A helical threonine, flanked by nonpolar side chains and with its backbone open to a hydrogen bond, marks the binding site on the target, a STAS domain-containing protein from Planctomycetota. The starting binder is a 72-residue helical miniprotein. Every structure here is computed, and every statement about binding rests on a prediction for the interface, not on a measurement.

Target sequence: MANEFATLQLVQNGETTIVNFLDCENLDQINIAACREQITEIVQRNQTKTLSFEMSNVHLIPSGMLGLLASLRDIVSKIRILNPSDDVREVLEITKLNQIFDVRDEVVP

Starting binder: SKKEAIRKFAKEWIKFLSEISGDDDDDELDEIAENIEEAAEFADKKTLRKLARFFKDNEDLKEIVEEIIEED

Computed backbone of the complex, before any changes:
């Protein structure tokens, strides 16, 4: 079976691009290299300036995935984390990734 | 000691961030390291266990976090 499923779903196009991880709650199962390739294509196609990750469904994000998100600062101006769970927010605060990411609570279409 | 484990955590996490970003802004990383040490010192065991789960794919960092929990 070919790996045809998107790791990310595009929710909003444009300079501010919003993606989510579909109904995946535990991101340790996501292929990081494949995710990086998909994000790179989205950013190039949309000429993304702010890349926002909607995370209301996410309960666990492993360090490798957080590392991927941080590295995207090389190709976009701002990385935004939308609606992180209390657990994810606590990890962002301890690791001080909340100093690197723009963490916000807001309604996403 | 707990403080030694926390310093080890901050050092290894900063090393990880430096490697993945390729960014060597020393002033920013030094400030982040100090803030990590403060946050980890006051985190309760529940929060530290959540942190260990987030490092399940990084055994070195996970073991350091578990050391912090054990010394707490």
């Amino acid at each position: 079976m070919a790996n045809e499923f998107a790791t990310l779903q595009l929710v909003q196009n444009g300079e501010t691009t919003i993606v989510n991880f579909l109904d995946c709650e535990n991101l340790d199962q996501i292929n990081i290299a494949a995710c990086r390739e998909q994000i790179t294509e989205i950013v190039q196609r949309n000429q993304t300036k702010t890349l926002s990750f909607e995370m209301s469904n996410v309960h666990l994000i492993p360090s490798g995935m957080l590392g991927l998100l941080a590295s995207l600062r090389d190709i976009v101006s701002k990385i935004r984390i939308l609606n992180p769970s209390d657990d994810v927010r606590e990890v962002l605060e301890i690791t001080k990734l909340n100093q690197i990411f723009d963490v916000r609570d807001e309604v996403v279409p | 000691s707990k403080k030694e484990a926390i310093r080890k955590f901050a050092k290894e996490w900063i090393k990880f961030l430096s490697e993945i970003s390729g960014d060597d802004d020393d002033d920013e990383l030094d400030e982040i390291a100090e803030n990590i040490e403060e946050a980890a010192e006051f985190a309760d065991k529940k929060t530290l266990r959540k942190l260990a789960r987030f490092f399940k794919d990084n055994e070195d960092l996970k073991e350091i976090v578990e050391e912090i929990i054990e010394e707490d």

That threonine is target Thr95, and binder Trp13 hydrogen bonds to its backbone from helix 1. The binder's second helix lies along target Ile94 to Gln99, while its third helix and the following loop reach target Pro62 to Gly64 and Asp87 to Ile94. Each step edits the parent, the best design so far, and is compared with it.

Step 1 is I36V. If this edit were made, binding would probably be improved. Val36 in binder helix 2 meets target Thr95 and Lys96 just as isoleucine does, and binder Glu28 gains a salt bridge to target Arg73. The shorter branch may let the helix seat more comfortably. The edit is carried forward.

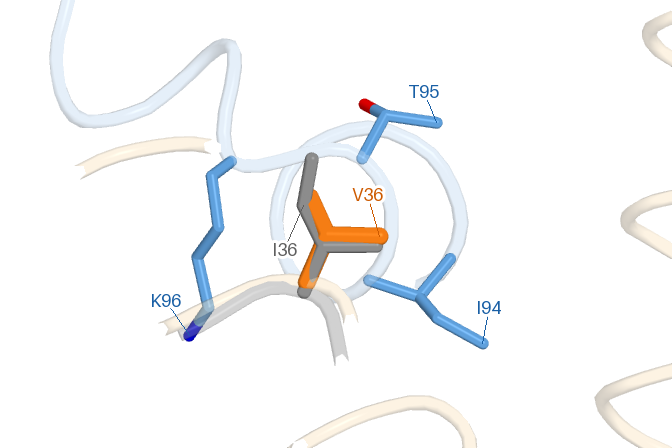
I36V beside target Ile94, Thr95 and Lys96, with the old side chain gray, the new one orange and target residues blue. Each close-up shows one of several predicted models, with close polar atoms joined by dashes; the discussion ignores those that don't recur across predictions.

Step 2 combines I20V, L48Q and D57A. If these edits are made, binding is likely to be much poorer, and no reliable complex emerges. In the parent, binder Ile20 covers target Gly67, binder Leu48 grazes target Ile94, and binder Asp57 hydrogen bonds to target Ser63 and Gly64. Alanine cannot make those side-chain bonds, a plausible cause that is not tested alone.

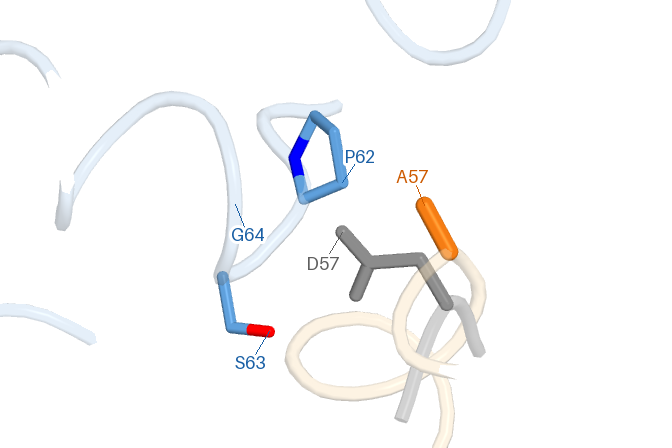
D57A with target Pro62, Ser63 and Gly64.

In step 3, F16I, F54G and D57V together are predicted to weaken binding greatly, again leaving the binder without a dependable placement. The parent's Phe16 touches target Ser63, and its Phe54 spreads over target Ile61, Pro62, Ser63, Leu66 and Val91. Glycine may loosen helix 3, and valine removes the carboxylate at 57, but the effects cannot be separated.

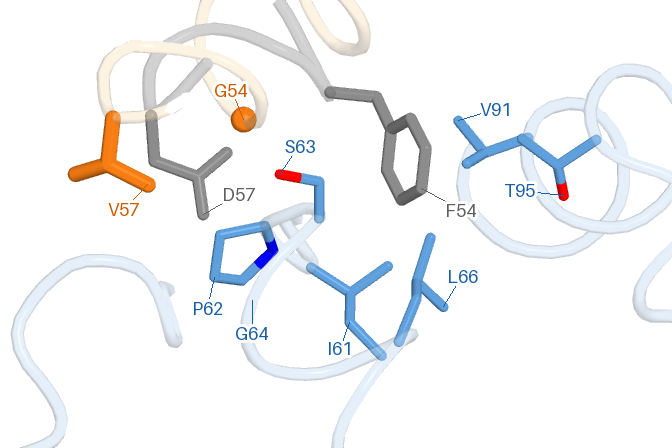
F54G and D57V with target Ile61 to Gly64, Leu66, Val91 and Thr95.

If E28K, A39V and L51E were made, as in step 4, binding would probably be severely compromised. No trustworthy structure results. Binder Glu28, which pairs with target Arg73, becomes a like charge, while binder Ala39 and Leu51, both against target Ile94, become bulkier and charged respectively. Any of these could contribute.

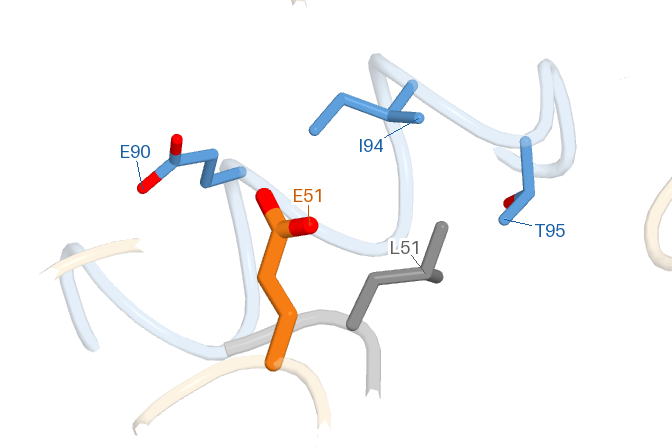
L51E with target Glu90, Ile94 and Thr95.

If V36G is made (step 5), binding is likely to be much poorer. Glycine only brushes target Ile94 and Lys96, where valine rests against Thr95 and Lys96, and binder Asn35 loses its hydrogen bond to target Gln99. The position appears to need some nonpolar bulk, and glycine may also destabilize the helix.

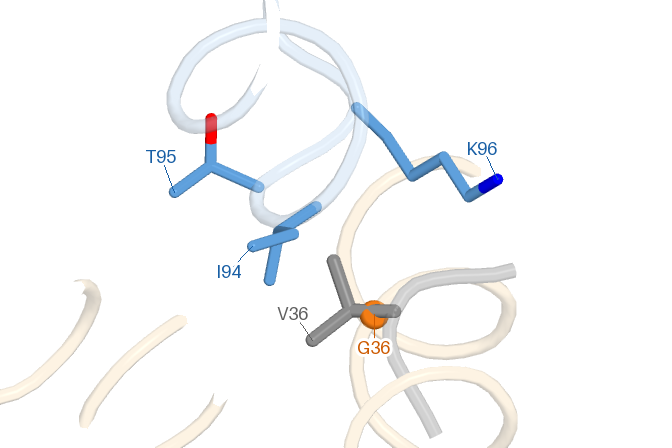
V36G with target Ile94, Thr95 and Lys96.

In step 6, F54A is predicted to strengthen binding. Alanine in binder helix 3 gives up the ring's contacts with target Ile61, Pro62 and Leu66, but keeps Val91 and the main-chain hydrogen bond with Ser63. In helix 1, binder Phe16 now reaches target Gly67 and binder Leu17 reaches target Leu97, suggesting that the ring holds the two surfaces apart. The edit joins I36V in the parent.

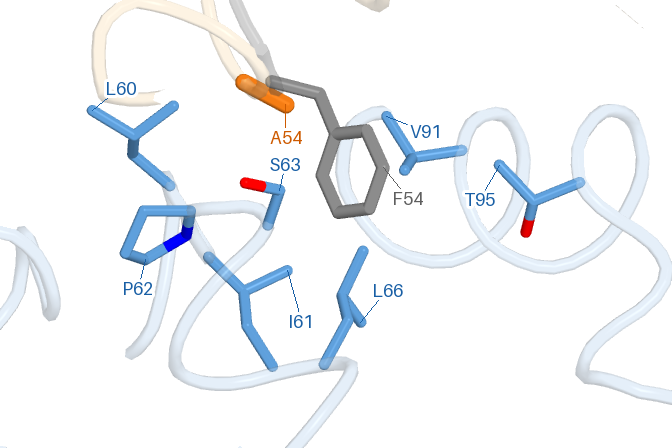
F54A with target Leu60 to Ser63, Leu66, Val91 and Thr95.

If W13H were made (step 7), binding would probably be badly compromised. Histidine retains the hydrogen bond to the backbone of target Thr95 but no longer reaches target Leu97. The bond alone is evidently insufficient, and the smaller, more polar ring may cover this nonpolar patch poorly.

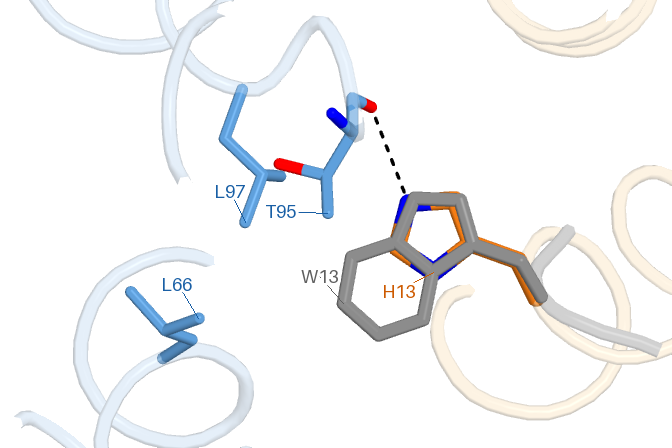
W13H with target Leu66, Thr95 and Leu97.

If K11R, W13H and A54V are made together in step 8, binding is likely to be far poorer. Binder position 11 has no lasting target contact either way, and binder Val54 adds contact with target Ser63, although binder Asp57 loses its bond to that residue's backbone. His13 again misses target Leu97. Since W13H alone carries a large penalty, little can be concluded about the other edits.

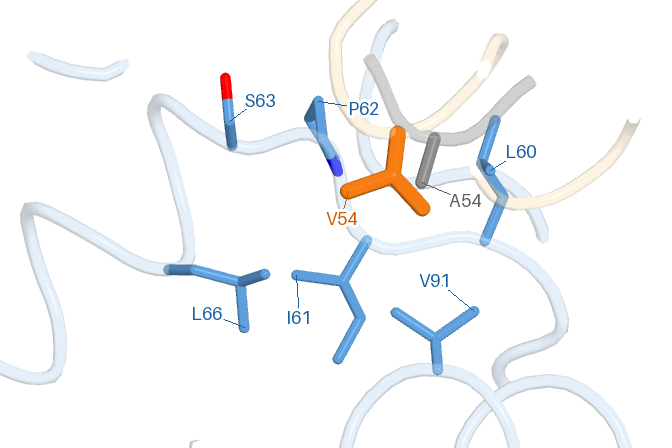
A54V with target Leu60 to Ser63, Leu66 and Val91.

In step 9, L17V, I32V and F55Y are predicted to weaken binding greatly. Binder Val17 loses target Leu97 and only skims Ala70. Binder Val32 adds target Lys96 and Gln99 to its contact with Ile100, and binder Tyr55 stays against target Ser63. Poorer seating of helix 1 is one possibility, as binder Phe16 also leaves target Gly67, but no edit is isolated.

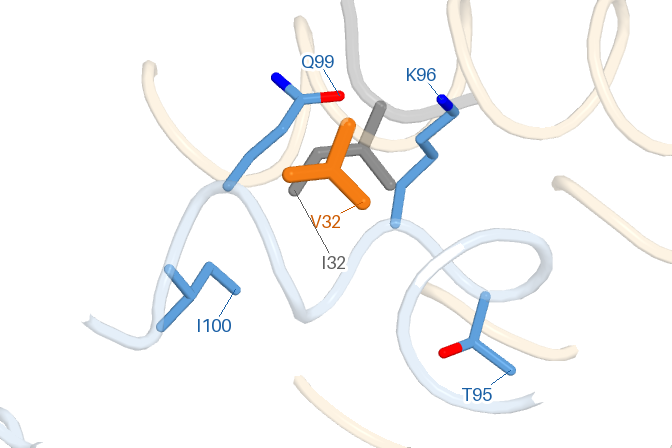
I32V with target Thr95, Lys96, Gln99 and Ile100.

Step 10 is V36I. If it were made, binding would probably be compromised. Both side chains touch target Thr95 and Lys96, so the contacts do not explain the difference. The result agrees with step 1, however, and together with the glycine variant it suggests a space sized for valine.

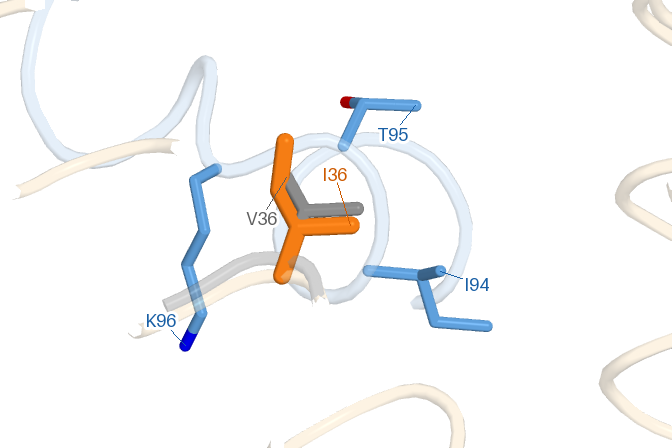
V36I with target Ile94, Thr95 and Lys96.

If L51E is made by itself (step 11), binding is likely to be much poorer. Leucine in binder helix 3 lies firmly against target Ile94, whereas glutamate makes only glancing contact with target Ser63, Val91, Ile94 and Thr95. A carboxylate is probably costly to bury here, particularly near target Glu90. This edit may also account for much of step 4.

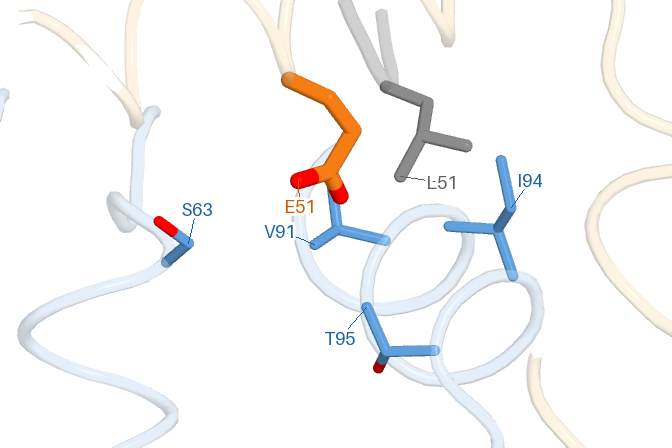
L51E with target Ser63, Val91, Ile94 and Thr95.

In step 12, I32W, A43L and F55T are predicted to weaken binding sharply. Binder Trp32 gains a hydrogen bond to the target Thr95 backbone and binder Leu43 settles against target Ile94, but binder Thr55 nearly loses target Ser63. Binder Leu17, Asn35 and Ala39 also lose contacts, so the added bulk may displace its neighbors, though the smaller residue at 55 could equally matter.

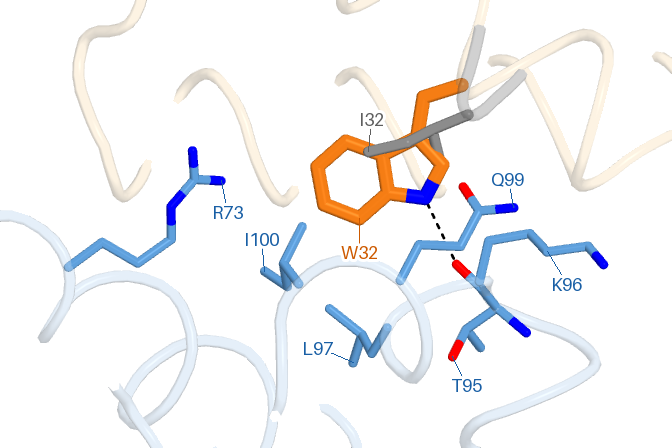
I32W with target Arg73, Thr95 to Leu97, Gln99 and Ile100.

If L51I were made (step 13), binding would probably be about the same. Isoleucine keeps target Ile94 and adds Val91, while binder Ala54 loses Val91 and its main-chain bond with target Ser63. Either aliphatic shape seems to suit this nonpolar surface. The parent keeps leucine.

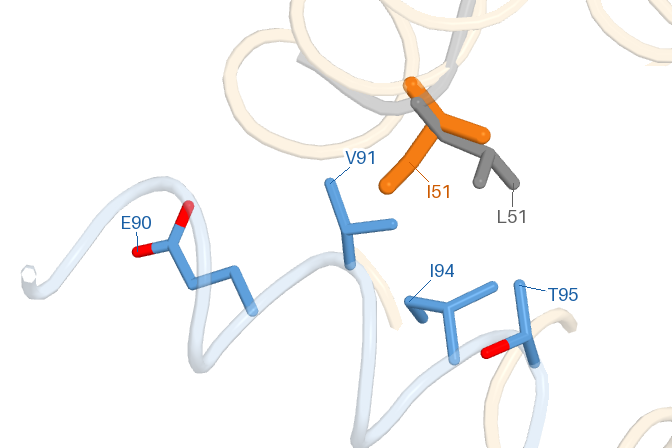
L51I with target Glu90, Val91, Ile94 and Thr95.

If K50R, L51H and F55M are made in step 14, binding is likely to be poorer. Binder Arg50 keeps the salt bridge to target Asp87 but not the one to Glu90. Binder His51 still meets target Ile94, and binder Met55 still meets target Ser63. The lost ion pair or the greater polarity at 51 could be responsible.

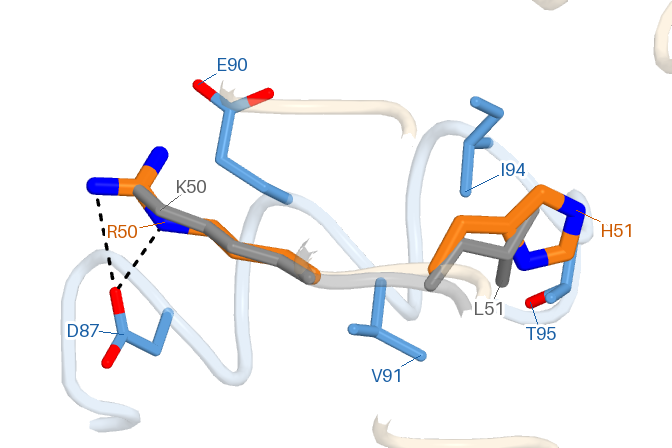
K50R and L51H with target Asp87, Glu90, Val91, Ile94 and Thr95.

In step 15, K56R is predicted to leave binding essentially unchanged. Arginine in the binder loop preserves the salt bridge to target Asp28, and binder Asp23 gains one to target Arg73. The two basic side chains appear interchangeable here, and the parent keeps lysine.

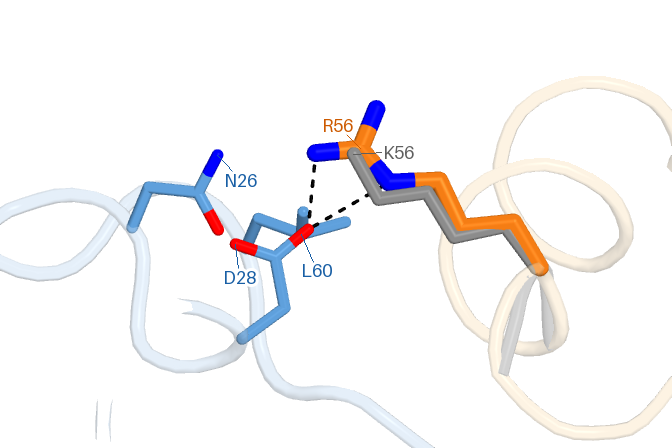
K56R with target Asn26, Asp28 and Leu60.

If W13Y, D23E and K56Q were made (step 16), binding would probably be little affected. Binder Tyr13 keeps the bond to the target Thr95 backbone, binder Glu23 pairs with target Arg73, and binder Gln56 trades the salt bridge with target Asp28 for a hydrogen bond. Tyrosine misses target Leu97 just as histidine does, so that loss alone may not explain the histidine penalty. Its larger ring may serve better, or the other edits may compensate. None is retained.

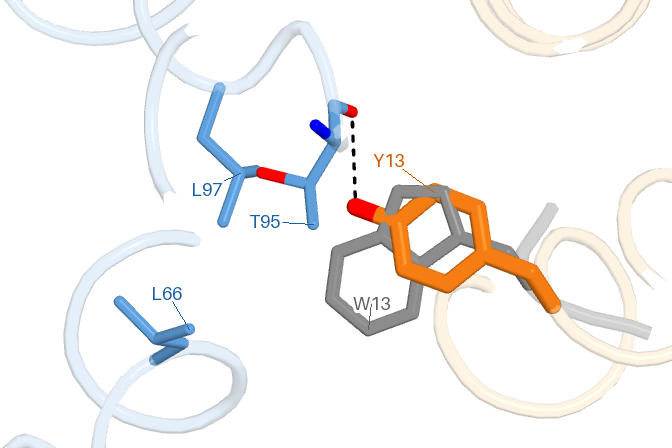
W13Y with target Leu66, Thr95 and Leu97.

If W13H, D23E and A40V are made in step 17, binding is likely to be much poorer. Binder Val40 gains firmer contact with target Ile94, but binder Glu23 finds no steady partner this time, and His13 again touches target Thr95 without Leu97. The histidine is the likeliest cause, given step 7.

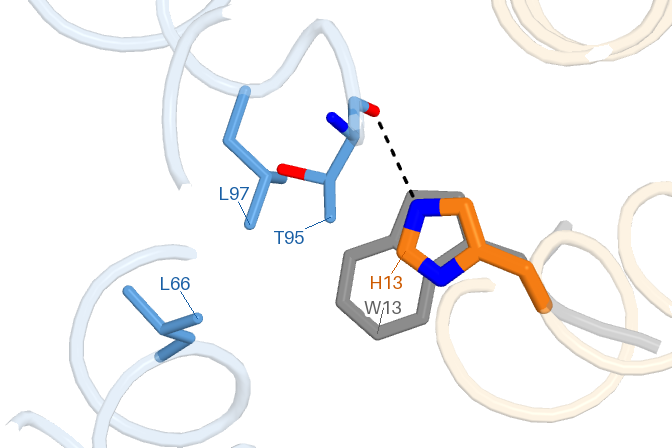
W13H with target Leu66, Thr95 and Leu97.

In step 18, S21A, E31Q and A54T are predicted to strengthen binding. Binder Ser21 only grazes target Arg73 and Asp74, whereas alanine sits against target Gly67 and Ala70, a surface that should suit a methyl group. Binder Thr54 adds target Pro62 while keeping Val91 and the main-chain bond with Ser63. Binder Gln31 loses a marginal contact with target Gln99, and binder Asp23 pairs with target Arg73. The gain belongs to the set, and all three edits are carried forward.

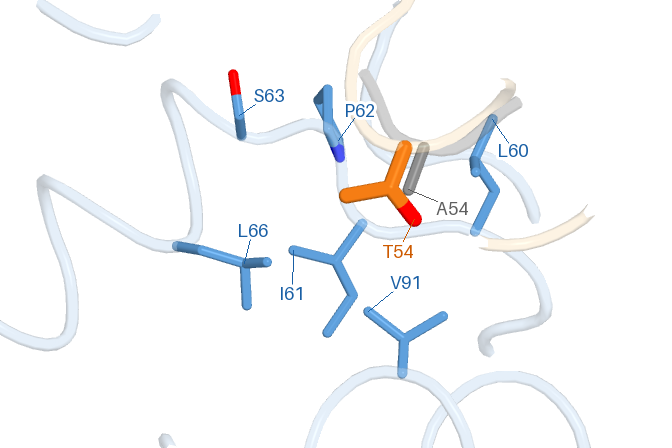
A54T with target Leu60 to Ser63, Leu66 and Val91.

Step 19 is T54V. If it were made, binding would probably be largely untouched. Valine keeps target Pro62, Val91 and the main-chain bond and lies closer against Ser63, while binder Asp57 loses Pro62. Threonine's hydroxyl thus seems dispensable. The parent is retained.

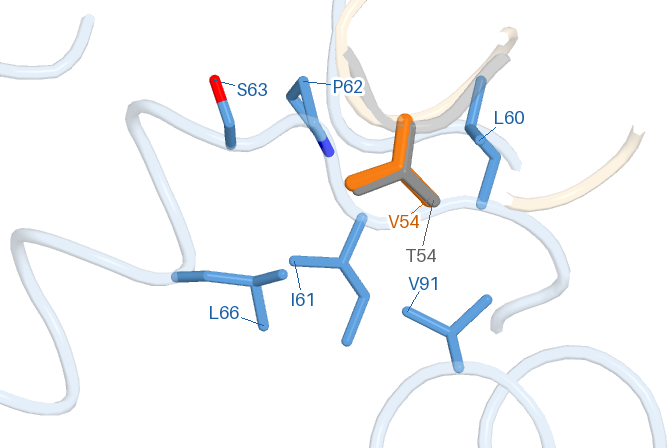
T54V with target Leu60 to Ser63, Leu66 and Val91.

The best design overall comes from step 18 and differs from the start by S21A, E31Q, I36V and F54T. Its interface is modelled with confidence, and its predicted binding is far better than that of the starting binder.

Final binder: SKKEAIRKFAKEWIKFLSEIAGDDDDDELDQIAENVEEAAEFADKKTLRKLARTFKDNEDLKEIVEEIIEED

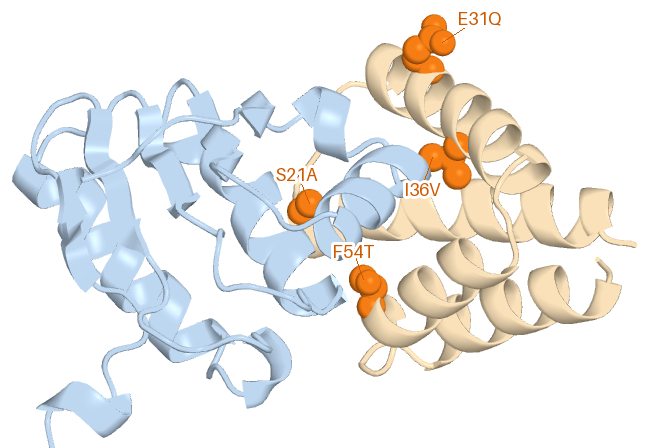
The whole final complex, with the target pale blue, the binder pale orange and side chains that differ from the start as orange spheres.

The predictions favor a binder that covers target Val91 to Leu97 with nonpolar side chains of closely matched size. Binder position 13 calls for a large aromatic that can hydrogen bond to the target Thr95 backbone: tryptophan, or possibly tyrosine. Position 36 favors valine against target Thr95 and Lys96, and position 51 favors leucine or isoleucine against target Ile94. Position 54 does best with a compact residue, such as alanine, threonine or valine, beside target Ser63 and Val91. Alanine at 21, facing target Gly67 and Ala70, is supported only in combination.

Around this core, the favored design places binder Asp57 at target Ser63 and Gly64, binder Lys50 at target Asp87 and Glu90, a basic residue at 56 near target Asp28, and acidic residues near target Arg73, although none of these is shown individually to be essential. The predictions argue against histidine at binder position 13, glycine or isoleucine at 36, glutamate at 51 and phenylalanine at 54. On this target they reward fit more consistently than added contact.